The target is a helix-turn-helix transcriptional regulator from Mammaliicoccus, possibly a single domain of the full protein. Its site is a mostly helical surface where hydrophobic side chains lie among charged ones.

Target sequence: MNKLKELRLENKYTQIKLSEVLNIPKSTYASYEQEHRSLPIKVAIILGDLYGVDWKIFLRNKYAIRTMKYITRTLDLFD

Starting binder, a 120-residue nanobody: QVQLQESGGGLVQAGGSLRLSCAASGSIEDFIRSGWYRQAPGKQRELVAAIFLFGGILYANSVKGRFTISRDNAANTVYLQMNSLKPEDTAVYYCNVNDLGDSGDSVRYWGQGTQVTVSS

The predicted pose of the binder on its target:
Amino acid sequence: MNKLKELRLENKYTQIKLSEVLNIPKSTYASYEQEHRSLPIKVAIILGDLYGVDWKIFLRNKYAIRTMKYITRTLDLFD
Amino acid sequence: QVQLQESGGGLVQAGGSLRLSCAASGSIEDFIRSGWYRQAPGKQRELVAAIFLFGGILYANSVKGRFTISRDNAANTVYLQMNSLKPEDTAVYYCNVNDLGDSGDSVRYWGQGTQVTVSS
Repeated sequence: MNKLKELRLENKYTQIKLSEVLNIPKSTYASYEQEHRSLPIKVAIILGDLYGVDWKIFLRNKYAIRTMKYITRTLDLFD
Repeated sequence: QVQLQESGGGLVQAGGSLRLSCAASGSIEDFIRSGWYRQAPGKQRELVAAIFLFGGILYANSVKGRFTISRDNAANTVYLQMNSLKPEDTAVYYCNVNDLGDSGDSVRYWGQGTQVTVSS
């Protein structure tokens, strides 16, 4: 962490701007930066795309990364 | 592979309007990002507007209030309505979509570009 805040400031975005990109309340985004709420995989994917980084860098456990490959493939099945 | 077909560019007087269209060969609502970039002579390609996976929208500051991005999911088409055009908007406009690849990496697809020229 906090990697989210670091990348946001490097790219000169406000928390409000990110909440617009993610289509979520600003307070929800703020809770991800404060680590009061776990970062959902779908949010990580959008932020990785926005910042041009591998979204998996937001994950703390490398074994969870292998599981994420399966989960990201099923994103088209949600929504 | 995703194929993108752009249309709607042309020559217009300052203050005028144009509407760009980009038809995609896949489901437009499933992409991580769909949007428009532009490149003016001697400048780097820049983001103009994008729609993200959950419907969030981002505009470049230079086009806010004048341009509107939208999509028609049934037609798999993304649009850019450009109003109050200025000579500074002159550029080649590129449709872009980003999707997840099989390995979880982002895969970028680009259209061929359409010229927009705004005369004073």

All structures and binding outcomes described here were computed, and none was measured. Residues are numbered sequentially along each chain, not by an antibody scheme.

In the starting design, binder Ile32 in CDR1 and Phe52, Leu53, Phe54 and Leu58 in CDR2 covered a patch around target Val21, Ile45, Ile46 and Leu50. Binder Arg33 formed a salt bridge with target Asp49, while CDR3 reached target Ile45, Asp49 and Trp55. Each variant was made by mutating the best binder so far, the incumbent, and was compared with it.

For binding to the target, L53F with S103Y was predicted to be harmful. Binder Leu53 had rested against target Ile46, and Ser103 in CDR3 had grazed target Lys56. The variant could not be placed reliably on the target and was dropped. One or both aromatic rings may have been too bulky, but their effects could not be separated.

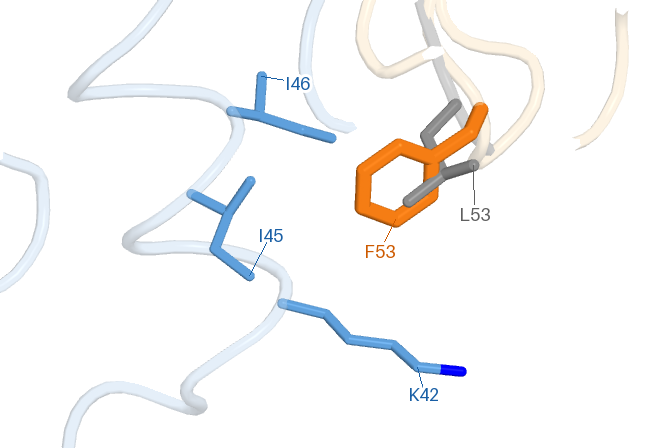
L53F beside target Lys42, Ile45 and Ile46, with the old side chain in gray, the new one in orange and target residues in blue. Dashes in these pictures mark polar contacts in a single prediction; the text follows the consensus of the predictions, so the two can differ.

Once G101A was made, the modelled interaction stayed about as strong as the incumbent's. Binder Gly101 in CDR3 had no lasting contact, and alanine only brushed target Leu75. The added methyl group probably buried too little surface to matter, and glycine was retained.

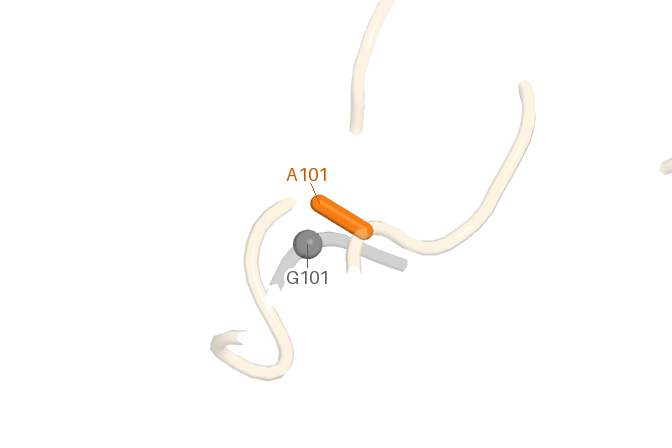
G101A, with no target residue near enough to be drawn.

I32K with N98Y gave essentially no change in predicted binding. The binder nevertheless sat differently. Ile32 had lain against target Ile45, Ile46 and Asp49, whereas Lys32 touched target Leu50 and hydrogen-bonded to its backbone. In CDR3, Tyr98 exchanged the asparagine's hydrogen bond to target Asp49 for one to Glu20 and leaned on target Lys17 and Val21. The new contacts apparently just offset the lost ones, and the incumbent stayed.

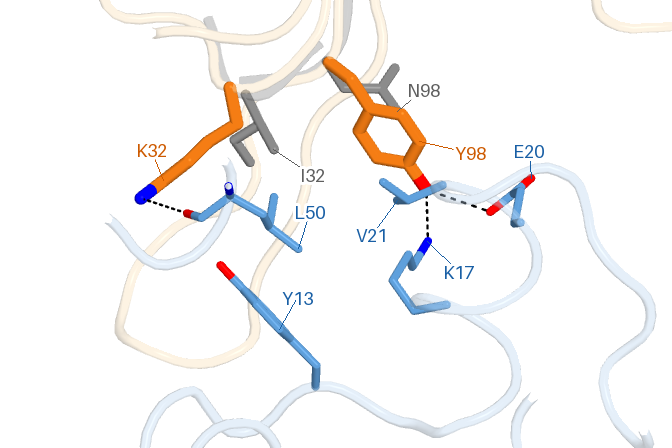
I32K and N98Y with target Lys17, Glu20, Val21 and Leu50, the old binder laid onto the new pose.

For I32L with G104P, the predicted outcome was a loss of affinity. Binder Ile32 had fitted against target Ile45, Ile46 and Asp49, and the backbone of Gly104 in CDR3 had hydrogen-bonded to target Trp55. No dependable complex emerged, and the pair was discarded. Leucine branches differently from isoleucine, while proline restricts the backbone and lacks an amide hydrogen, so either could have spoiled the fit.

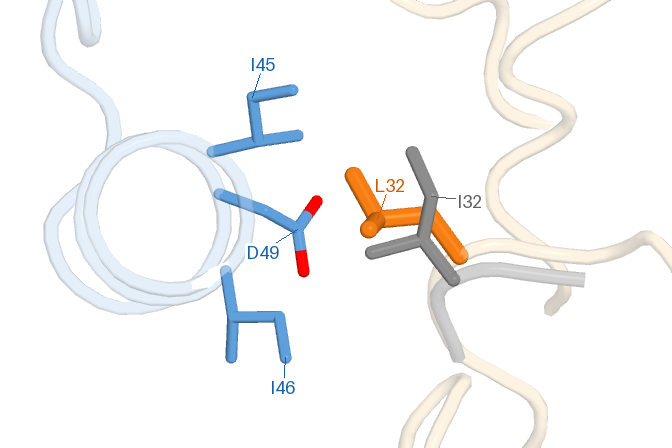
I32L beside target Ile45, Ile46 and Asp49.

For predicted binding, D30N with N98S was beneficial. Binder position 30 in CDR1 made no consistent contact before or after. Ser98 kept the hydrogen bond to target Asp49 without packing against it as asparagine had. A smaller donor may have fitted more easily, or removing a negative charge may have helped, but the contacts did not settle this. The variant became the incumbent.

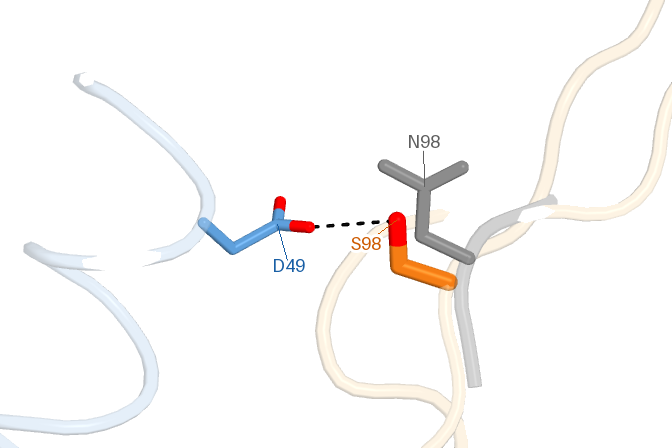
N98S beside target Asp49.

With S106G in place, the computed interaction was roughly preserved. Binder Ser106 in CDR3 had hydrogen-bonded to target Asp49, and glycine made no stable contact. That bond seemed dispensable, perhaps because binder Arg33 and Ser98 also engaged the same aspartate. The mutation was not carried forward.

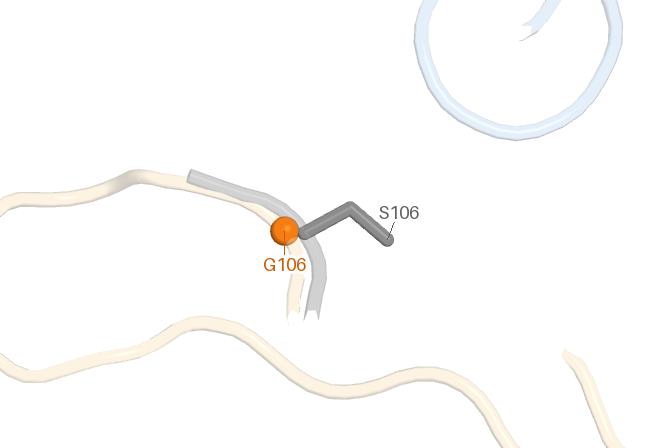
S106G, the old binder laid onto the new pose, with no target residue near enough to be drawn.

R33M with L100N made a much worse binder in the prediction. Binder Arg33 had supplied the salt bridge to target Asp49, and Leu100 in CDR3 had covered target Ile45. Methionine cannot form an ion pair, and asparagine is a poor partner for a hydrocarbon side chain, so both were plausible causes. The variant had no credible binding position and was rejected.

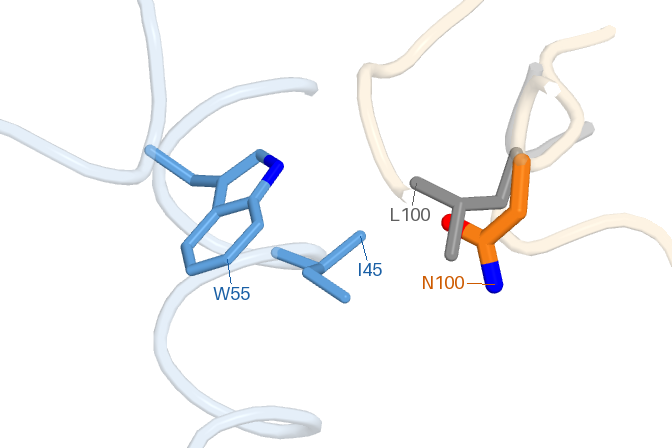
L100N beside target Ile45 and Trp55.

For R33T with L53I, the expected outcome was a large loss of affinity. Binder Ile53 still touched target Ile46 as leucine had, but Thr33 offered target Asp49 only a hydrogen bond in place of arginine's packing and salt bridge. The lost charge pairing was the likelier cause, although neither mutation was tested alone. The incumbent was unchanged.

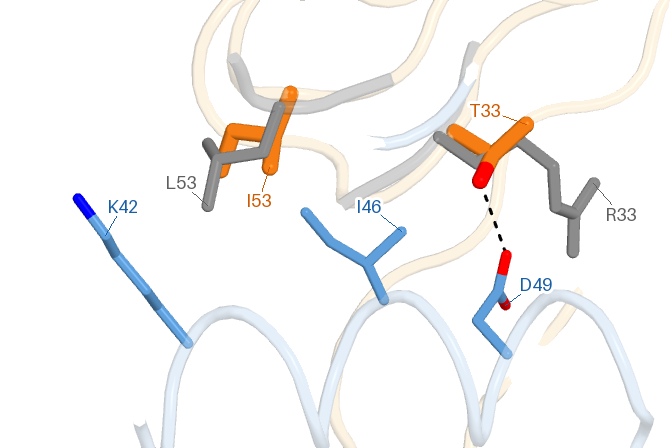
L53I and R33T with target Lys42, Ile46 and Asp49.

For modelled binding, I32S was very harmful. Binder Ile32 had nestled against target Ile45, Ile46 and Asp49, and with serine there the complex could not be modelled convincingly. This single mutation isolated the position: a small hydroxyl side chain probably could not cover the two target isoleucines. Ile32 was kept.

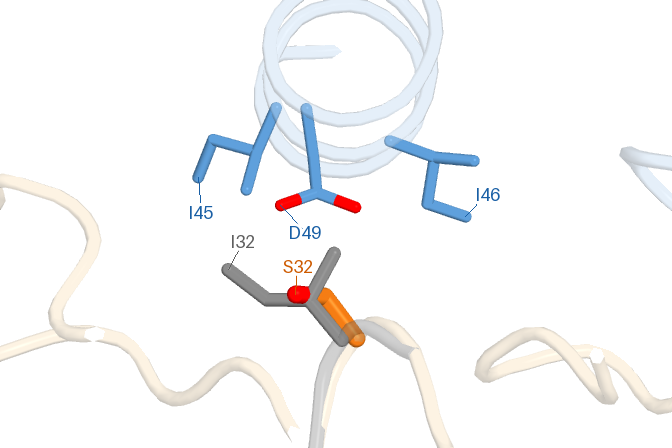
I32S with target Ile45, Ile46 and Asp49, the variant laid onto the earlier pose.

Once D105W was made, the predicted interaction remained about level with the incumbent's. Binder Asp105 in CDR3 had sat near the like charge of target Asp54. Tryptophan removed that pairing and lay across target Gly52, Val53 and Asp54, while the bond from binder Gly104 to target Trp55 became backbone to backbone. The contacts did not explain why these changes brought no gain, and the mutation was not adopted.

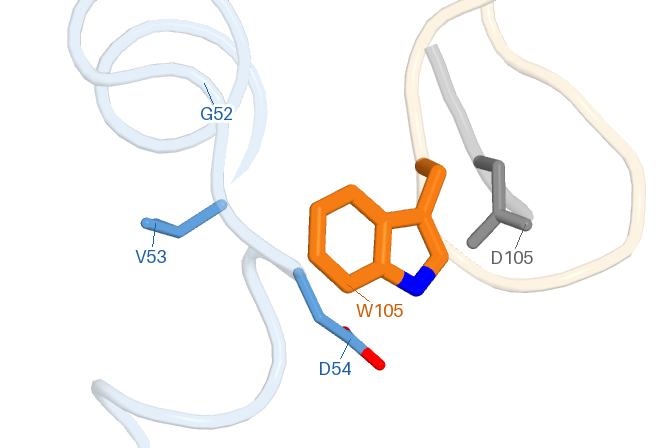
D105W with target Gly52, Val53 and Asp54, the old binder laid onto the new pose.

I32D with R33H yielded a far worse predicted binder. Aspartate put a negative charge where binder Ile32 had met target Ile45, Ile46 and the acidic Asp49. Histidine, shorter than arginine and mostly neutral, was unlikely to sustain the salt bridge to Asp49. Either could explain why no trustworthy pose was found, and both were dropped.

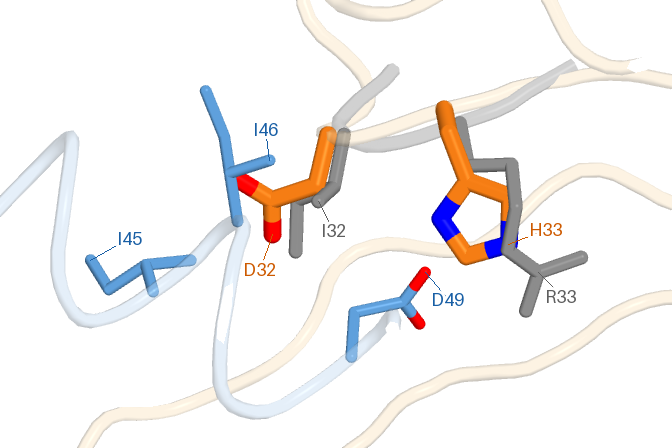
I32D and R33H with target Ile45, Ile46 and Asp49, the variant laid onto the earlier pose.

For L58S, the computed outcome was a loss of affinity. Binder Leu58 in CDR2 had pressed against target Lys17 and Val21. Serine instead hydrogen-bonded to Lys17, as did the backbone of binder Tyr59. These polar contacts, which must compete with water, apparently did not repay the lost hydrophobic packing, so leucine stayed.

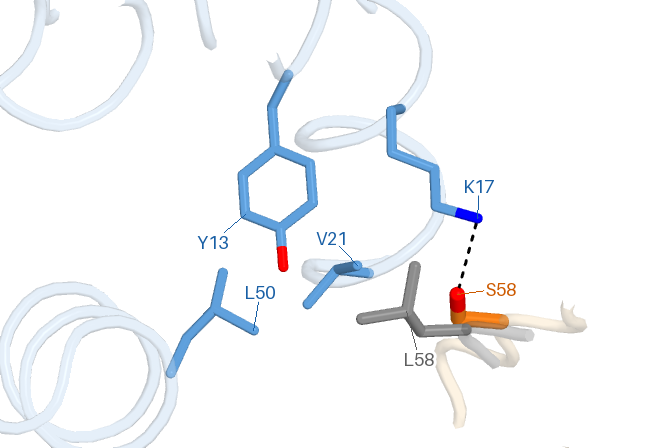
L58S beside target Tyr13, Lys17, Val21 and Leu50.

For binding to the target, L53G was predicted to be beneficial. Binder Leu53 had packed against target Ile46, whereas glycine only skimmed Ile46 and Phe78. The pose shifted, however, and neighboring binder Phe54 gained contact with target Phe78. Removing the side chain may have given CDR2 the room or backbone freedom to settle better. This variant became the incumbent.

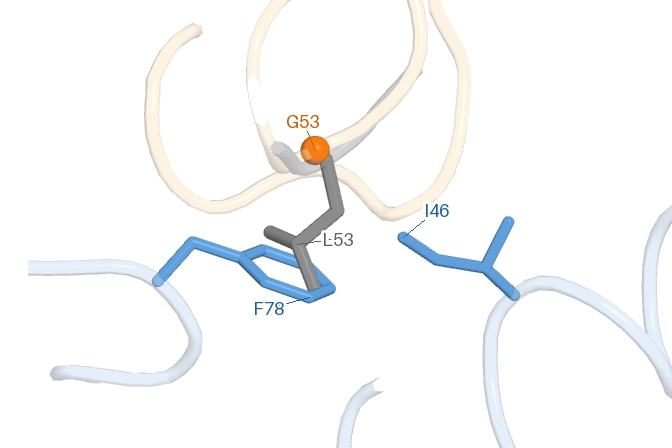
L53G with target Ile46 and Phe78, the old binder laid onto the new pose.

Once F31I and S106L were made, the modelled interaction was severely undermined. Binder position 31 in CDR1 lost its light touch on target Phe78. Leu106 replaced serine's hydrogen bond to target Asp49 with packing against Asp49 and Trp55. Since glycine had earlier been tolerated at 106, the missing bond alone was an unlikely cause. Crowding a carboxylate with leucine or losing the Phe31 ring could have been responsible, and neither mutation was kept.

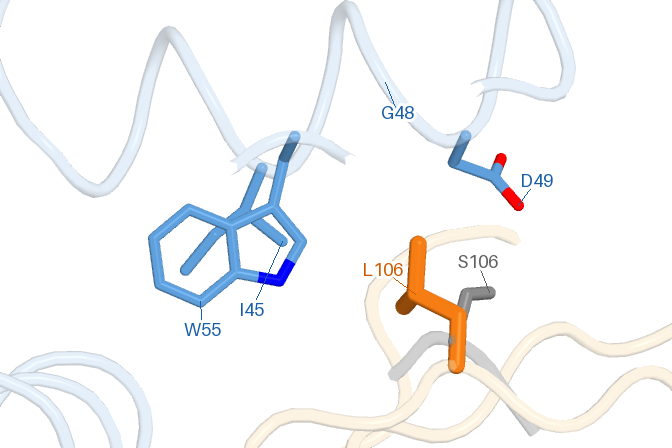
S106L beside target Ile45, Gly48, Asp49 and Trp55.

I57T with D105R gave a better binder in the prediction. In CDR2, Ile57 had scarcely reached target Glu20, but Thr57 bonded to it backbone to backbone. Binder Asp105 had no persistent contact in the incumbent, whereas Arg105 hydrogen-bonded to the backbone of target Gly52 and lay along Val53 and Asp54, where a positive charge should be welcome. Binder Arg33 also gained a bond to the backbone of target Asp49, Ser106 packed against that aspartate, and the bond from Gly104 to target Trp55 now joined their backbones. Neither mutation could be credited alone, and both were carried forward.

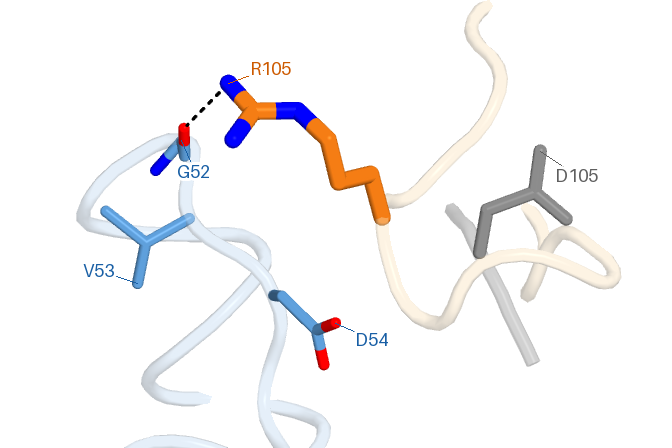
D105R beside target Gly52, Val53 and Asp54.

For N30R with L58D, the predicted outcome was a steep loss of affinity. The binder adopted another pose, in which position 30 left its faint contacts with target Asp76, Leu77 and Phe78 to bond with the backbone of target Val21. Binder Asp58 lost leucine's packing on target Lys17 and Val21 and found no replacement. That echoed L58S, though the arginine may have contributed. The incumbent stood.

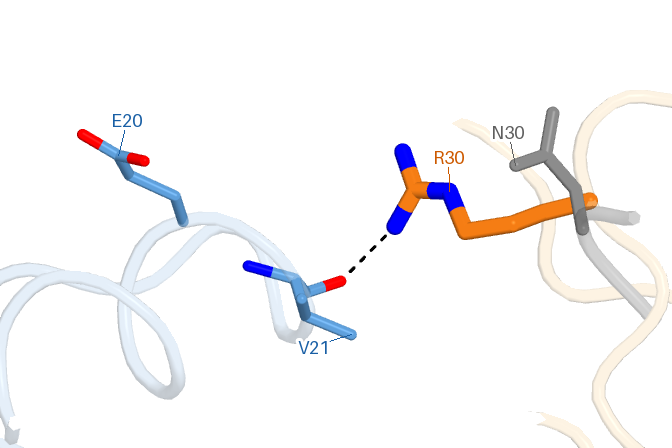
N30R with target Glu20 and Val21, the old binder laid onto the new pose.

For computed binding, F54L with G56Y was highly damaging. In CDR2, Phe54 had contacted target Lys42, Ile46 and Phe78 and bonded through its backbone to target Asn23. Binder Gly56 had lightly touched target Glu20, Val21 and Asn23. The variant gave no reliable structure to show whether losing one ring or adding the other mattered more, and it was discarded.

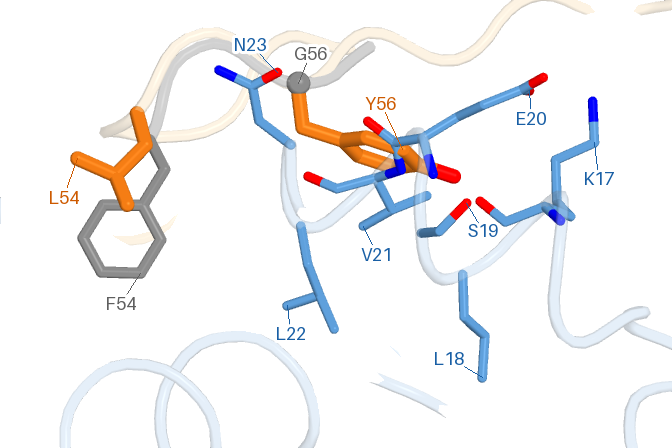
F54L and G56Y with target Glu20, Val21, Asn23 and their neighbors, the variant laid onto the earlier pose.

After N30M and F54M were introduced, the predicted interaction was greatly weakened. Binder Asn30 had only grazed target Asp76, Leu77 and Phe78, while Phe54 had sat against target Lys42, Ile46 and Phe78. Flexible methionine may have filled that space poorly, or the change at 30 may have disturbed CDR1. The binder's placement was too uncertain to tell, and neither mutation was retained.

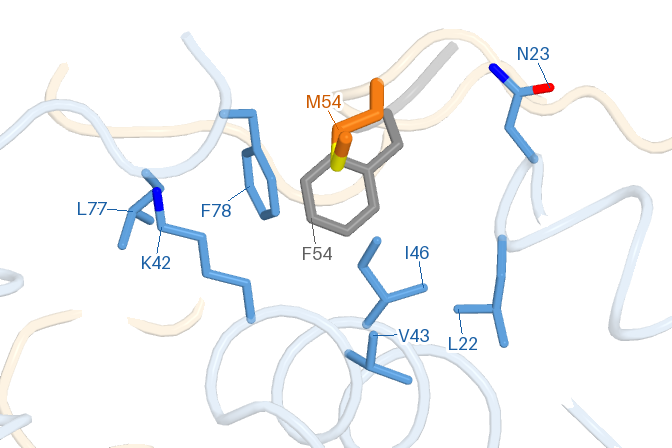
F54M with target Asn23, Lys42, Ile46 and Phe78, the variant laid onto the earlier pose.

F54L alone produced a better predicted binder. Binder Leu54 kept the backbone hydrogen bond to target Asn23 and the packing on Lys42 and Ile46, but gave up Phe78. Leucine may have fitted more comfortably, though the contacts did not explain the gain. The comparison pointed to G56Y as the damaging half of the earlier pair, probably because tyrosine lacked room so close to the target. F54L was adopted.

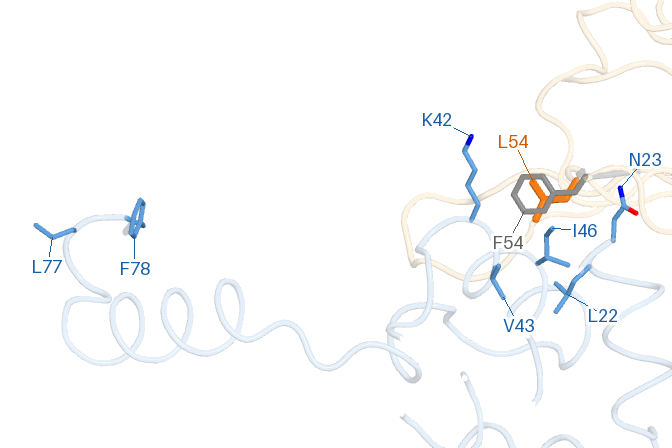
F54L beside target Asn23, Lys42, Ile46 and Phe78.

That variant was the best overall. It carried D30N, L53G, F54L, I57T, N98S and D105R, had a confidently modelled interface, and was predicted to bind far better than the starting design.

Final sequence: QVQLQESGGGLVQAGGSLRLSCAASGSIENFIRSGWYRQAPGKQRELVAAIFGLGGTLYANSVKGRFTISRDNAANTVYLQMNSLKPEDTAVYYCNVSDLGDSGRSVRYWGQGTQVTVSS

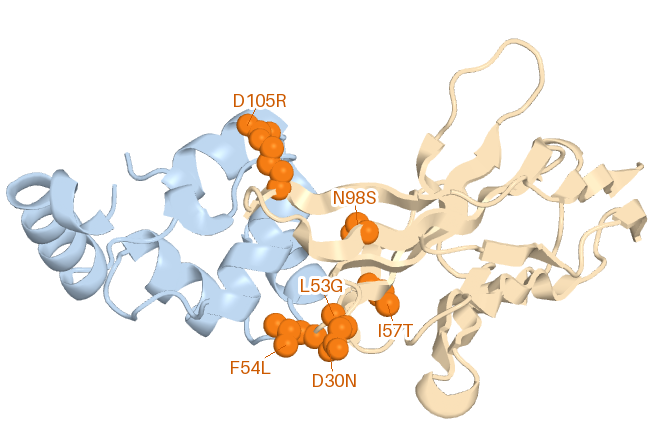
The whole final complex, with the target in pale blue, the binder in pale orange and side chains that differ from the start as orange spheres.

Overall, the predictions favored hydrophobic cover for target Val21, Ile45, Ile46 and Leu50, supplied by binder Ile32, Phe52, Leu54, Leu58 and Leu100. Single mutations supported isoleucine at 32 and leucine at 54 and 58. At target Asp49, they favored a positive Arg33 on the binder, although it was only replaced in paired mutations, with small residues at 98 and 106. They also preferred glycine at binder position 53, and Thr57 together with Arg105, both bonding to the target's backbone.

The changes to avoid, on these predictions, were serine or aspartate at binder positions 32 and 58, loss of the charge at 33, and a bulky ring in place of Gly56. Paired mutations gave less certain warnings against aromatics at 53 and 103, a polar residue at 100, proline at 104 and leucine at 106.